# Fitting a minibinder to a surface-adhesin protein E-like domain

How can a small helical protein cover a surface where greasy side chains lie among charges and exposed backbone? Hydrophobic groups benefit from burial, but a polar group stripped of water needs a new partner. That is the problem posed by this target, a surface-adhesin protein E-like domain-containing protein from Pasteurellaceae.

Target sequence: MKRFVTLTLISLFCIGCSQPKLLQNQELPQQDRYLKVLNGQDPLYLDKSSIRVNSDNSNELSYYLITNISSSDRALKGTSMKKLTTVNCADKTAILSANNQFEVYTQFFAQGEKLFDIPEKAQKIEMQNTTPLSLISAKVCQYAGKKFGEKENAFIEMQKNLGKQ

Starting minibinder, 75 residues: MTEEEIIEKYLEENLKEQEEWLEKEIKKIKEALKKTPPDSEEAKKLRERLRNMLGVAKALVNQPNKSLTRMLKYA

In silico complex, binder last:
Amino acid sequence: MKRFVTLTLISLFCIGCSQPKLLQNQELPQQDRYLKVLNGQDPLYLDKSSIRVNSDNSNELSYYLITNISSSDRALKGTSMKKLTTVNCADKTAILSANNQFEVYTQFFAQGEKLFDIPEKAQKIEMQNTTPLSLISAKVCQYAGKKFGEKENAFIEMQKNLGKQ
Amino acid sequence: MTEEEIIEKYLEENLKEQEEWLEKEIKKIKEALKKTPPDSEEAKKLRERLRNMLGVAKALVNQPNKSLTRMLKYA
């Protein structure tokens, strides 16, 4: 699989492309809306206000995960990416990129202008024990008043793991 | 197969299709620029969109096996 876009794009860079203007004019969102669920240079947030219950299946919830791009890769520094995710709280399955895309925004927390819808096929994941996705999902289910797989003991352990990041 | 291996395979497959999508979108912008007066506001917006699209392509390429997987599996 050697037909990478890289070879084609290298010639485009030589035509005098400059760094994108994506790194300007950021607004800070309300702090209580977003829960940081993974630390790092490009932290991942749960948008708590985005949690919705599927009217056709009360055990299925949808929500957005947002990553803010702060890494030294200057191409996208200062932008954010937003993914629609679903969870079935009863059977512990998730669908990543549930609308077959993710979105790129000019500012952190999906603020500012949407630049692109990047295609990404939805993927169903059967969640196992205490992975990061299962910890995020348990929290989302808790916010919606739903139990998630392993009851009280799993939740307590998941909270400890989130707190240590 | 572990959850991690499933996610990495999923992201690798999507990266291939994302690269093809990027090639098509960049080609569309370049074709539109050829048809647009170079001093127009339309050409300015097309060049800006091209720069932003190349920024996305550079970010995806500079993460050969680590596209968006790190957001889901590393703390």

All structures and binding outcomes here are computer predictions, not measurements. Each mutant is compared with its parent, the best design so far, and replacements carry forward only where stated.

## The binder's first helix

Would you expect Y10R to help this binder engage the target?

No, it is predicted to hinder engagement severely. Binder Y10 rests against target L96, E120 and Q123, and hydrogen-bonds to S97, E120 and the backbone of K121. The mutant cannot be placed reliably on the target. A flexible, charged arginine probably cannot reproduce the fit of a flat ring tipped with a hydroxyl.

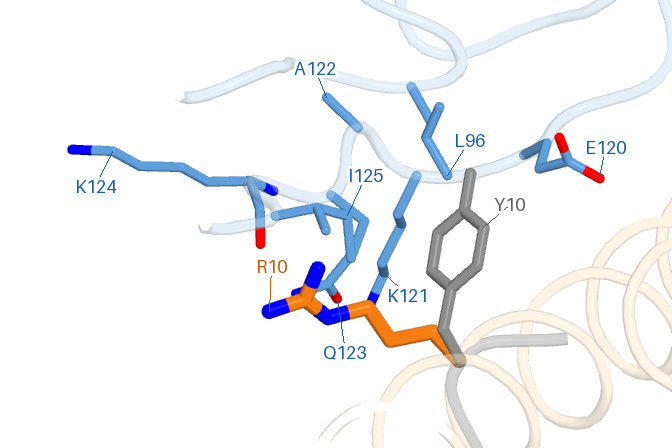
Y10R is shown near target L96, E120 and Q123, with the old side chain gray, the new one orange and target residues blue. Only one of the repeated predictions is pictured each time, with dashes for its possible hydrogen bonds; the text goes by what most predictions agree on, which may be fewer bonds.

Would Q18Y help or hurt the interaction?

It is predicted to hurt badly. Binder Q18 touches target I118 and hydrogen-bonds to E120 and the backbone of P119. With tyrosine, no dependable bound arrangement emerges, perhaps because the ring puts its polar group too far out to stand in for the amide.

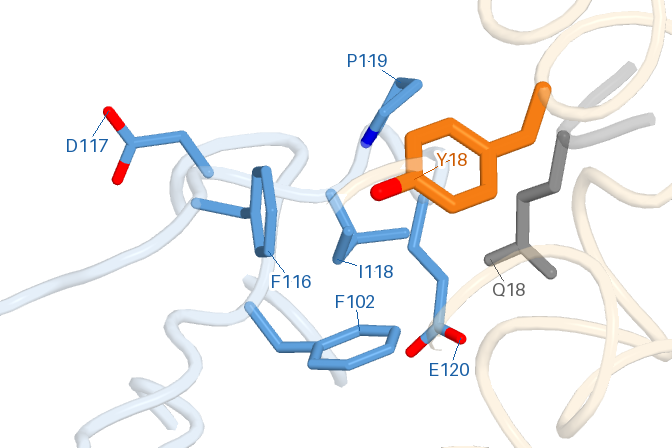
Q18Y is shown with target I118, P119 and E120.

If the E23K mutant were made, would it lose grip on the target?

No, its predicted grip stays about the same. Neither side chain keeps a lasting contact with the target, which may explain why reversing the charge is tolerated. The binder shifts and its E3 loses touch with target T131, at no evident cost.

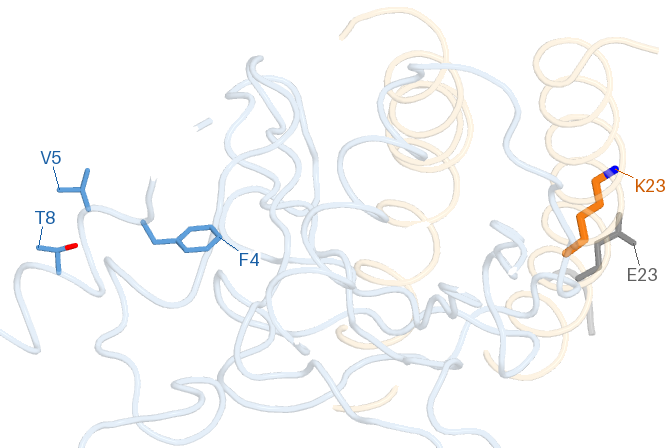
E23K appears with target F4, V5 and T8.

With N14D, does the binder become less sticky?

Yes, far less sticky in the prediction. Binder N14 lies against target E120 and hydrogen-bonds to the backbone of K121, whereas the mutant has no trustworthy placement. Aspartate is similar in size but lacks the amide's hydrogen-bond donor and brings a negative charge toward E120. Either could be responsible.

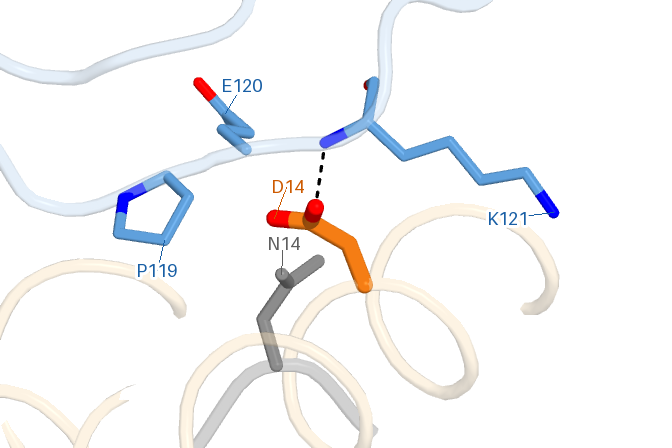
N14D is shown beside target P119, E120 and K121.

A colleague thinks Q18V with N52I binds more poorly than the parent. Does the prediction agree?

Yes, predicted binding is much poorer. In the parent, Q18 bonds to the target's P119 backbone, and N52 in the second helix touches target F116. The mutant finds no convincing fit. Losing the Q18 amide is a plausible cause, but the two replacements cannot be judged separately.

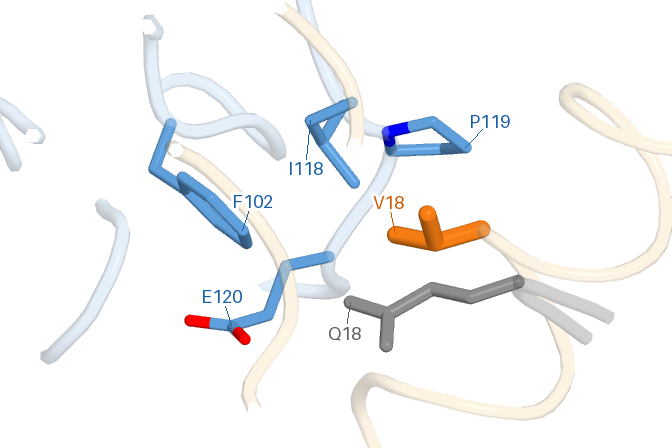
Q18V is shown with target F102, I118, P119 and E120.

Should Q18W help the binder engage the target?

No, it should greatly hinder engagement, and the model cannot settle on a complex. Tryptophan offers more hydrophobic surface for target I118, but its bulky ring is unlikely to mimic glutamine's bond to the P119 backbone. As with tyrosine, geometry seems to count for more than size.

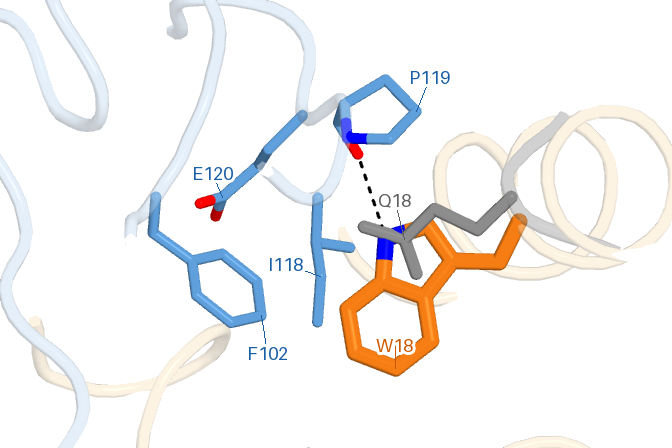
Q18W appears near target I118, P119 and E120.

Does K16W help or hurt the interaction?

It hurts greatly, according to the prediction. Binder K16 has no persistent target partner, yet the mutant lacks a reliable bound position. The contacts do not explain this result.

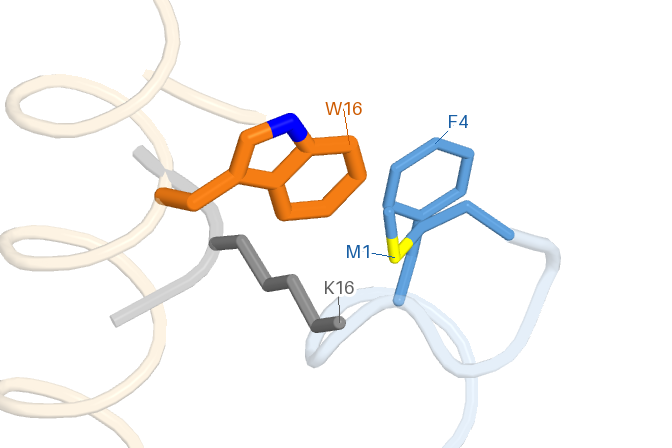
K16W is shown with target M1 and F4.

Would the E17I mutant lose grip on the target?

No, its grip is predicted to tighten. Binder E17 forms a salt bridge with target K121. Isoleucine gives that up but still touches K121 and also reaches P119. As the binder shifts, its E3 gains target M127 and its W21 gains target F116. Covering the proline ring and lysine's hydrocarbon stem may be worth more than a salt bridge that competes with water. This mutant becomes the parent.

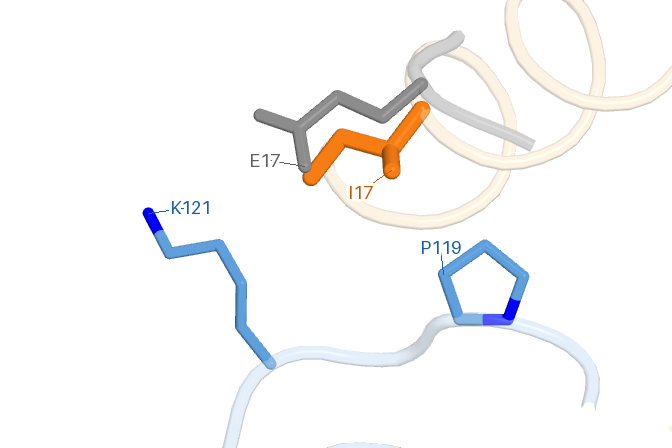
E17I is shown beside target P119 and K121.

## The binder's loop and the surrounding helices

Does Q63Y make the binder less sticky?

No, it is predicted to be about equally sticky. Binder Q63, in the loop before the third helix, has no regular partner, while tyrosine meets target D73. Binder M71 also gains target L65, and binder E3 loses target M127. These exchanges appear to bring no net benefit.

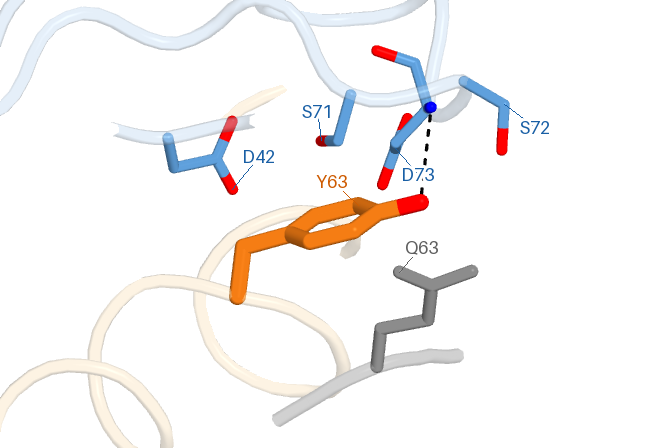
Q63Y appears with target D42, S71, S72 and D73.

Is a colleague right to expect poorer binding from R49M?

No, computed binding is comparable. At this second-helix position, arginine and methionine both merely graze target F116. Although the binder shifts, there seems to be little interaction to lose or gain.

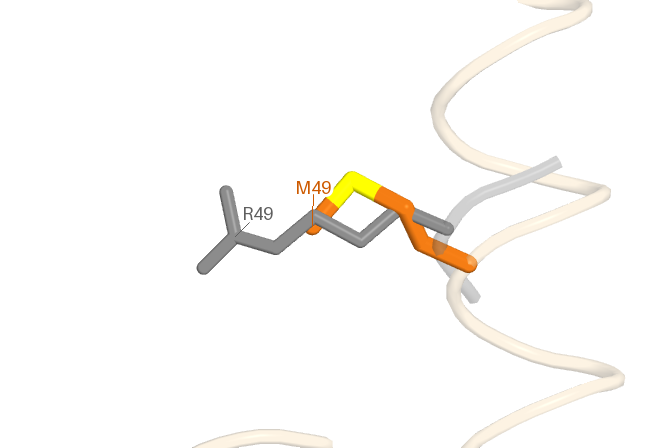
R49M is shown with no target residue near enough to draw.

Would you expect E3K to improve engagement?

No, it is expected to hinder it. Binder E3, near the start of the first helix, touches target I125, M127 and T131 and hydrogen-bonds to T131 and the Q128 backbone. Lysine holds none of these, probably because it cannot accept hydrogen bonds as glutamate does. The shifted binder gains third-helix contacts with target L38, L65 and L133, but its Y10 leaves target L96 and its I17 leaves target K121.

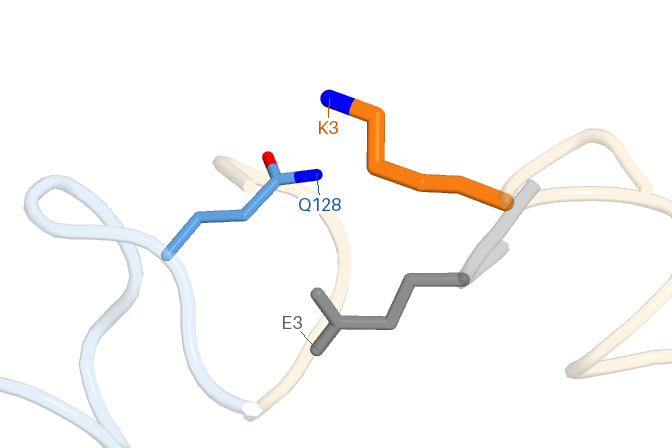
E3K is shown with target Q128.

Would K66H together with Y74L help or hurt?

Neither, really, in the prediction. Binder loop residue K66 only brushes target D42, S71 and R74, while histidine settles against M81. In the third helix, binder Y74 skims target L38 and P132, and leucine skims only P132. Binder M71 picks up target L38, but the new contacts apparently add little.

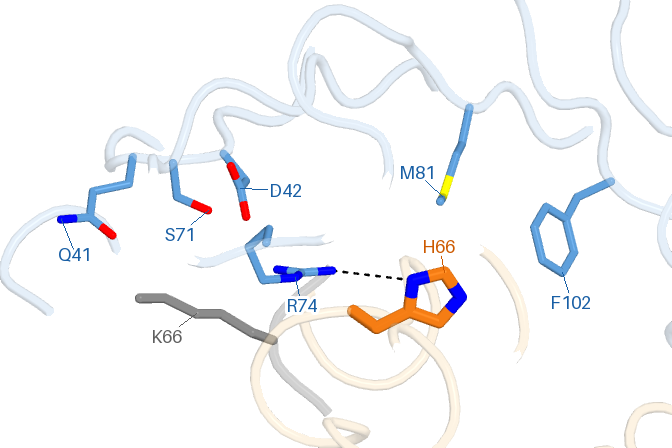
K66H appears among target D42, S71, R74 and M81.

If Y10S and W21M were combined, would the binder lose grip?

Yes, its predicted grip loosens drastically, leaving no credible bound arrangement. In the parent's first helix, Y10 covers target L96, E120 and Q123, and W21 covers target F116, I118 and P119. Removing both rings probably strips away much of this packing, though each replacement's share is unknown.

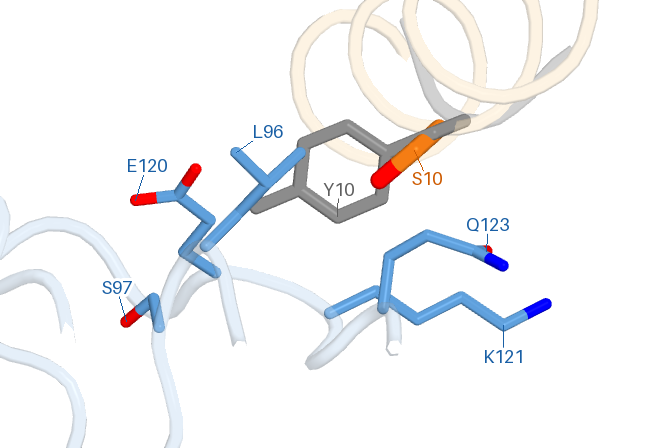
Y10S is shown with target L96, S97, E120 and Q123.

## The target's hydrophobic patches

With L72F, does the binder become less sticky?

No, its modelled stickiness is about unchanged. Binder L72, in the third helix, lightly touches target L96. Phenylalanine instead leans on target K83 as the binder shifts, so the larger side chain seems to relocate a contact without improving the fit.

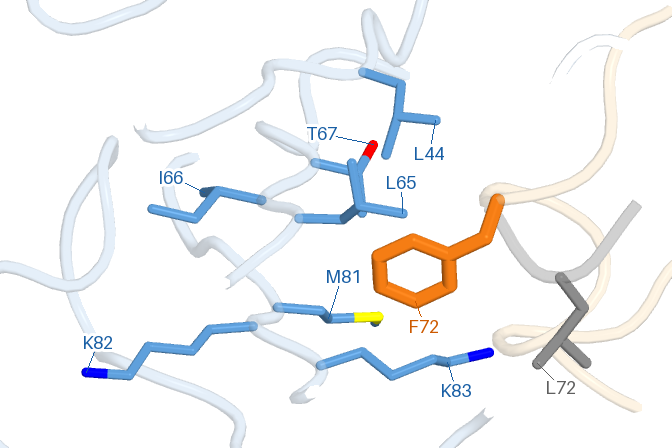
L72F appears with target L65, T67, M81 and K83.

A colleague suspects that Y74I with A75I weakens binding. Is that the predicted result?

No, predicted binding is comparable. Binder Y74 makes only glancing contacts, and A75 has no stable partner. The new I74 meets target L44, P132 and L133, with a backbone hydrogen bond to L133, while I75 meets target L96 and I125 and bonds through its backbone to T131. However, the binder moves: its E3 loses target M127 and the Q128 bond, and its I17 loses target K121. Gains at the tail may be offset along the first helix.

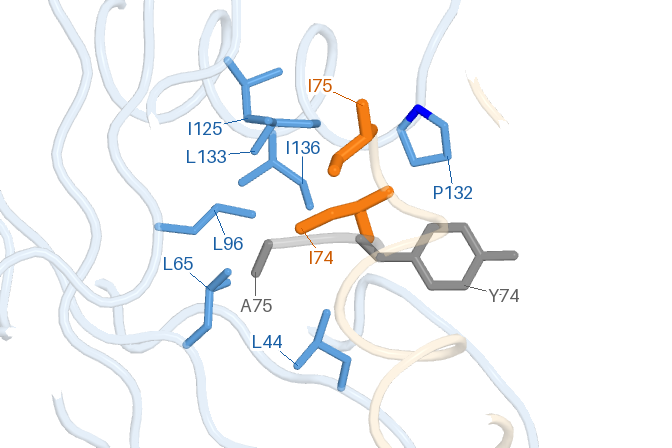
Y74I and A75I are shown with target L44, L96, I125, P132 and L133.

Would you expect W21A with S67W to help engagement?

No, the pair is predicted to hinder it. Alanine keeps target P119 but gives up F116 and I118. Binder S67, a loop residue just reaching target R74, becomes a tryptophan spread across L44, L65, T67, M81 and K83. The binder shifts, bringing its L22 and E25 onto target F116 but breaking the hydrogen bonds of its E3. The new packing apparently fails to repay the losses, though neither replacement is tested alone.

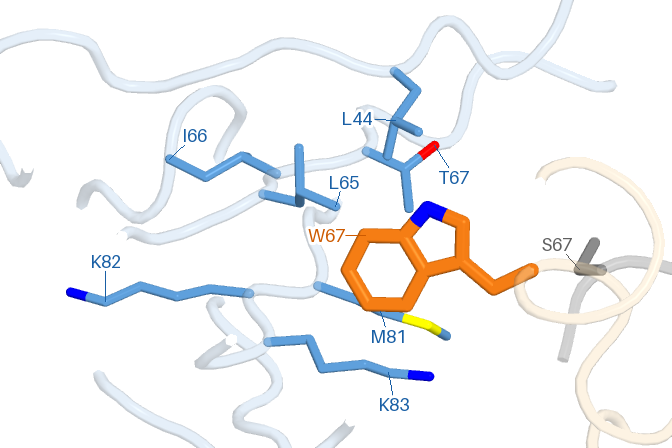
S67W is shown among target L44, L65, T67, M81 and K83.

Would Q18M plus M71V help or hurt the interaction?

The pair is predicted to hurt severely. In the parent, Q18 touches target I118 and bonds to the P119 backbone, while M71 touches target T67. The mutant cannot be positioned with confidence. Methionine has roughly glutamine's reach without its amide, which fits a need for that hydrogen bond, but M71V may also contribute.

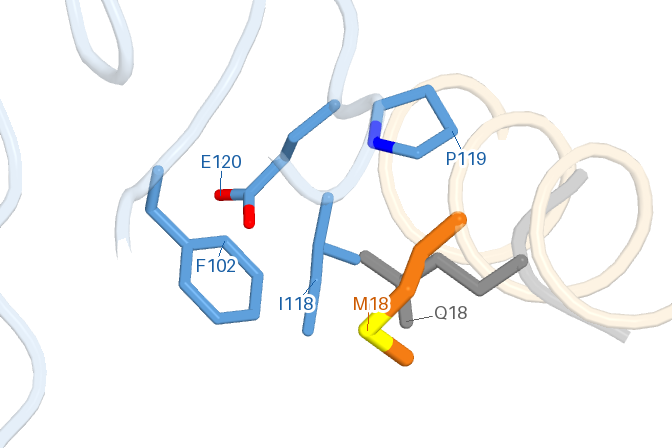
Q18M appears with target I118, P119 and E120.

If the N52V mutant were made, would it lose grip?

No, its computed grip tightens. Binder N52 touches only target F116, whereas valine also reaches T79 and L115, and a compact nonpolar group plausibly suits this greasy patch better than an amide. Binder W21 gains target D117, binder E48 gains target L115, and binder Y10 trades its bond to the target's K121 backbone for one to K83. The result also suggests that Q18V was the liability when paired with the similar N52I. This mutant, which retains E17I, becomes the parent.

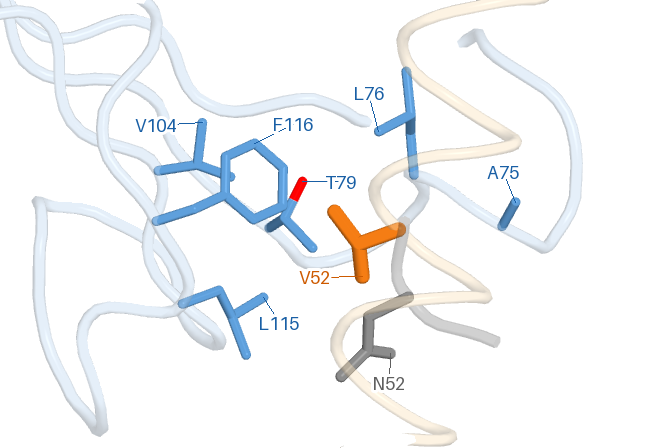
N52V is shown with target T79, L115 and F116.

With T69L and K73F together, does the binder become less sticky?

No, it is predicted to become stickier. In the parent's third helix, T69 has no consistent partner and K73 hardly reaches target L96. Leucine now lies against target K83 and F102, and phenylalanine against target I125 and L133. Elsewhere, binder E13 gains a salt bridge to target K121, binder E3 and L68 gain target N129 and T67 respectively, and binder Y10 loses its bond to K83. Better hydrophobic matching is a likely explanation, with the credit belonging to the pair. Both replacements are kept.

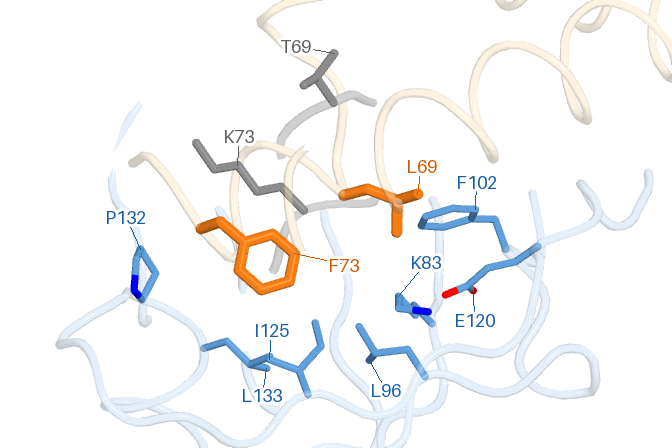
T69L and K73F are shown with target K83, F102, I125 and L133.

## The whole interface

The best design overall carries E17I, N52V, T69L and K73F. Its interface is modelled with confidence, and its predicted binding is far better than that of the start.

Final sequence: MTEEEIIEKYLEENLKIQEEWLEKEIKKIKEALKKTPPDSEEAKKLRERLRVMLGVAKALVNQPNKSLLRMLFYA

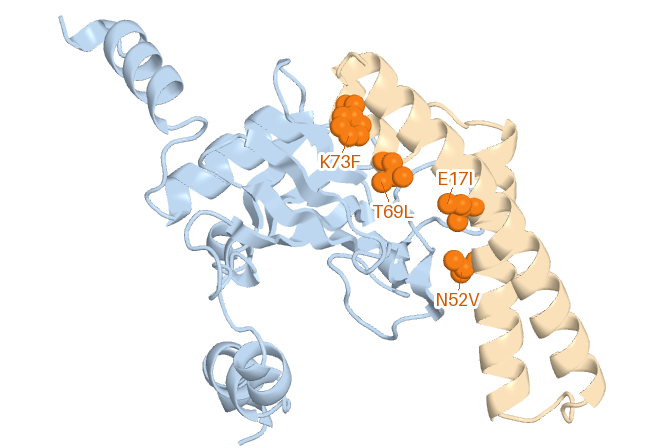
The final complex is shown with the target pale blue, the binder pale orange and the side chains that differ from the start as orange spheres.

What does this target want from a binder? Along its stretch from P119 to N129, the predictions favor precisely placed polar groups on the binder's first helix. These are a glutamate at position 3 for the target's Q128 backbone, a tyrosine at 10 that both packs and hydrogen-bonds, and amides at 14 and 18 for the backbone of target K121 and P119.

Around these anchors, the predictions favor hydrophobic cover. Binder I17 and W21 lie over target P119, while binder W21, V52, M53 and V56 gather around target F116. On the third helix, binder L68 and L69 meet target F102, and binder F73 meets target I125 and L133.

The predictions argue against a positive charge at binder position 3 or 10, an acid at 14, an aromatic ring at 18 and, for unclear reasons, tryptophan at 16. Every mutant lacking Q18 or W21 fares worse, although W21 is only ever changed alongside another residue. Extra contacts from binder positions 63, 66, 72, 74 and 75 bring no clear predicted gain. The favored route is to add nonpolar side chains opposite the target's hydrophobic patches while keeping the first helix's polar anchors seated.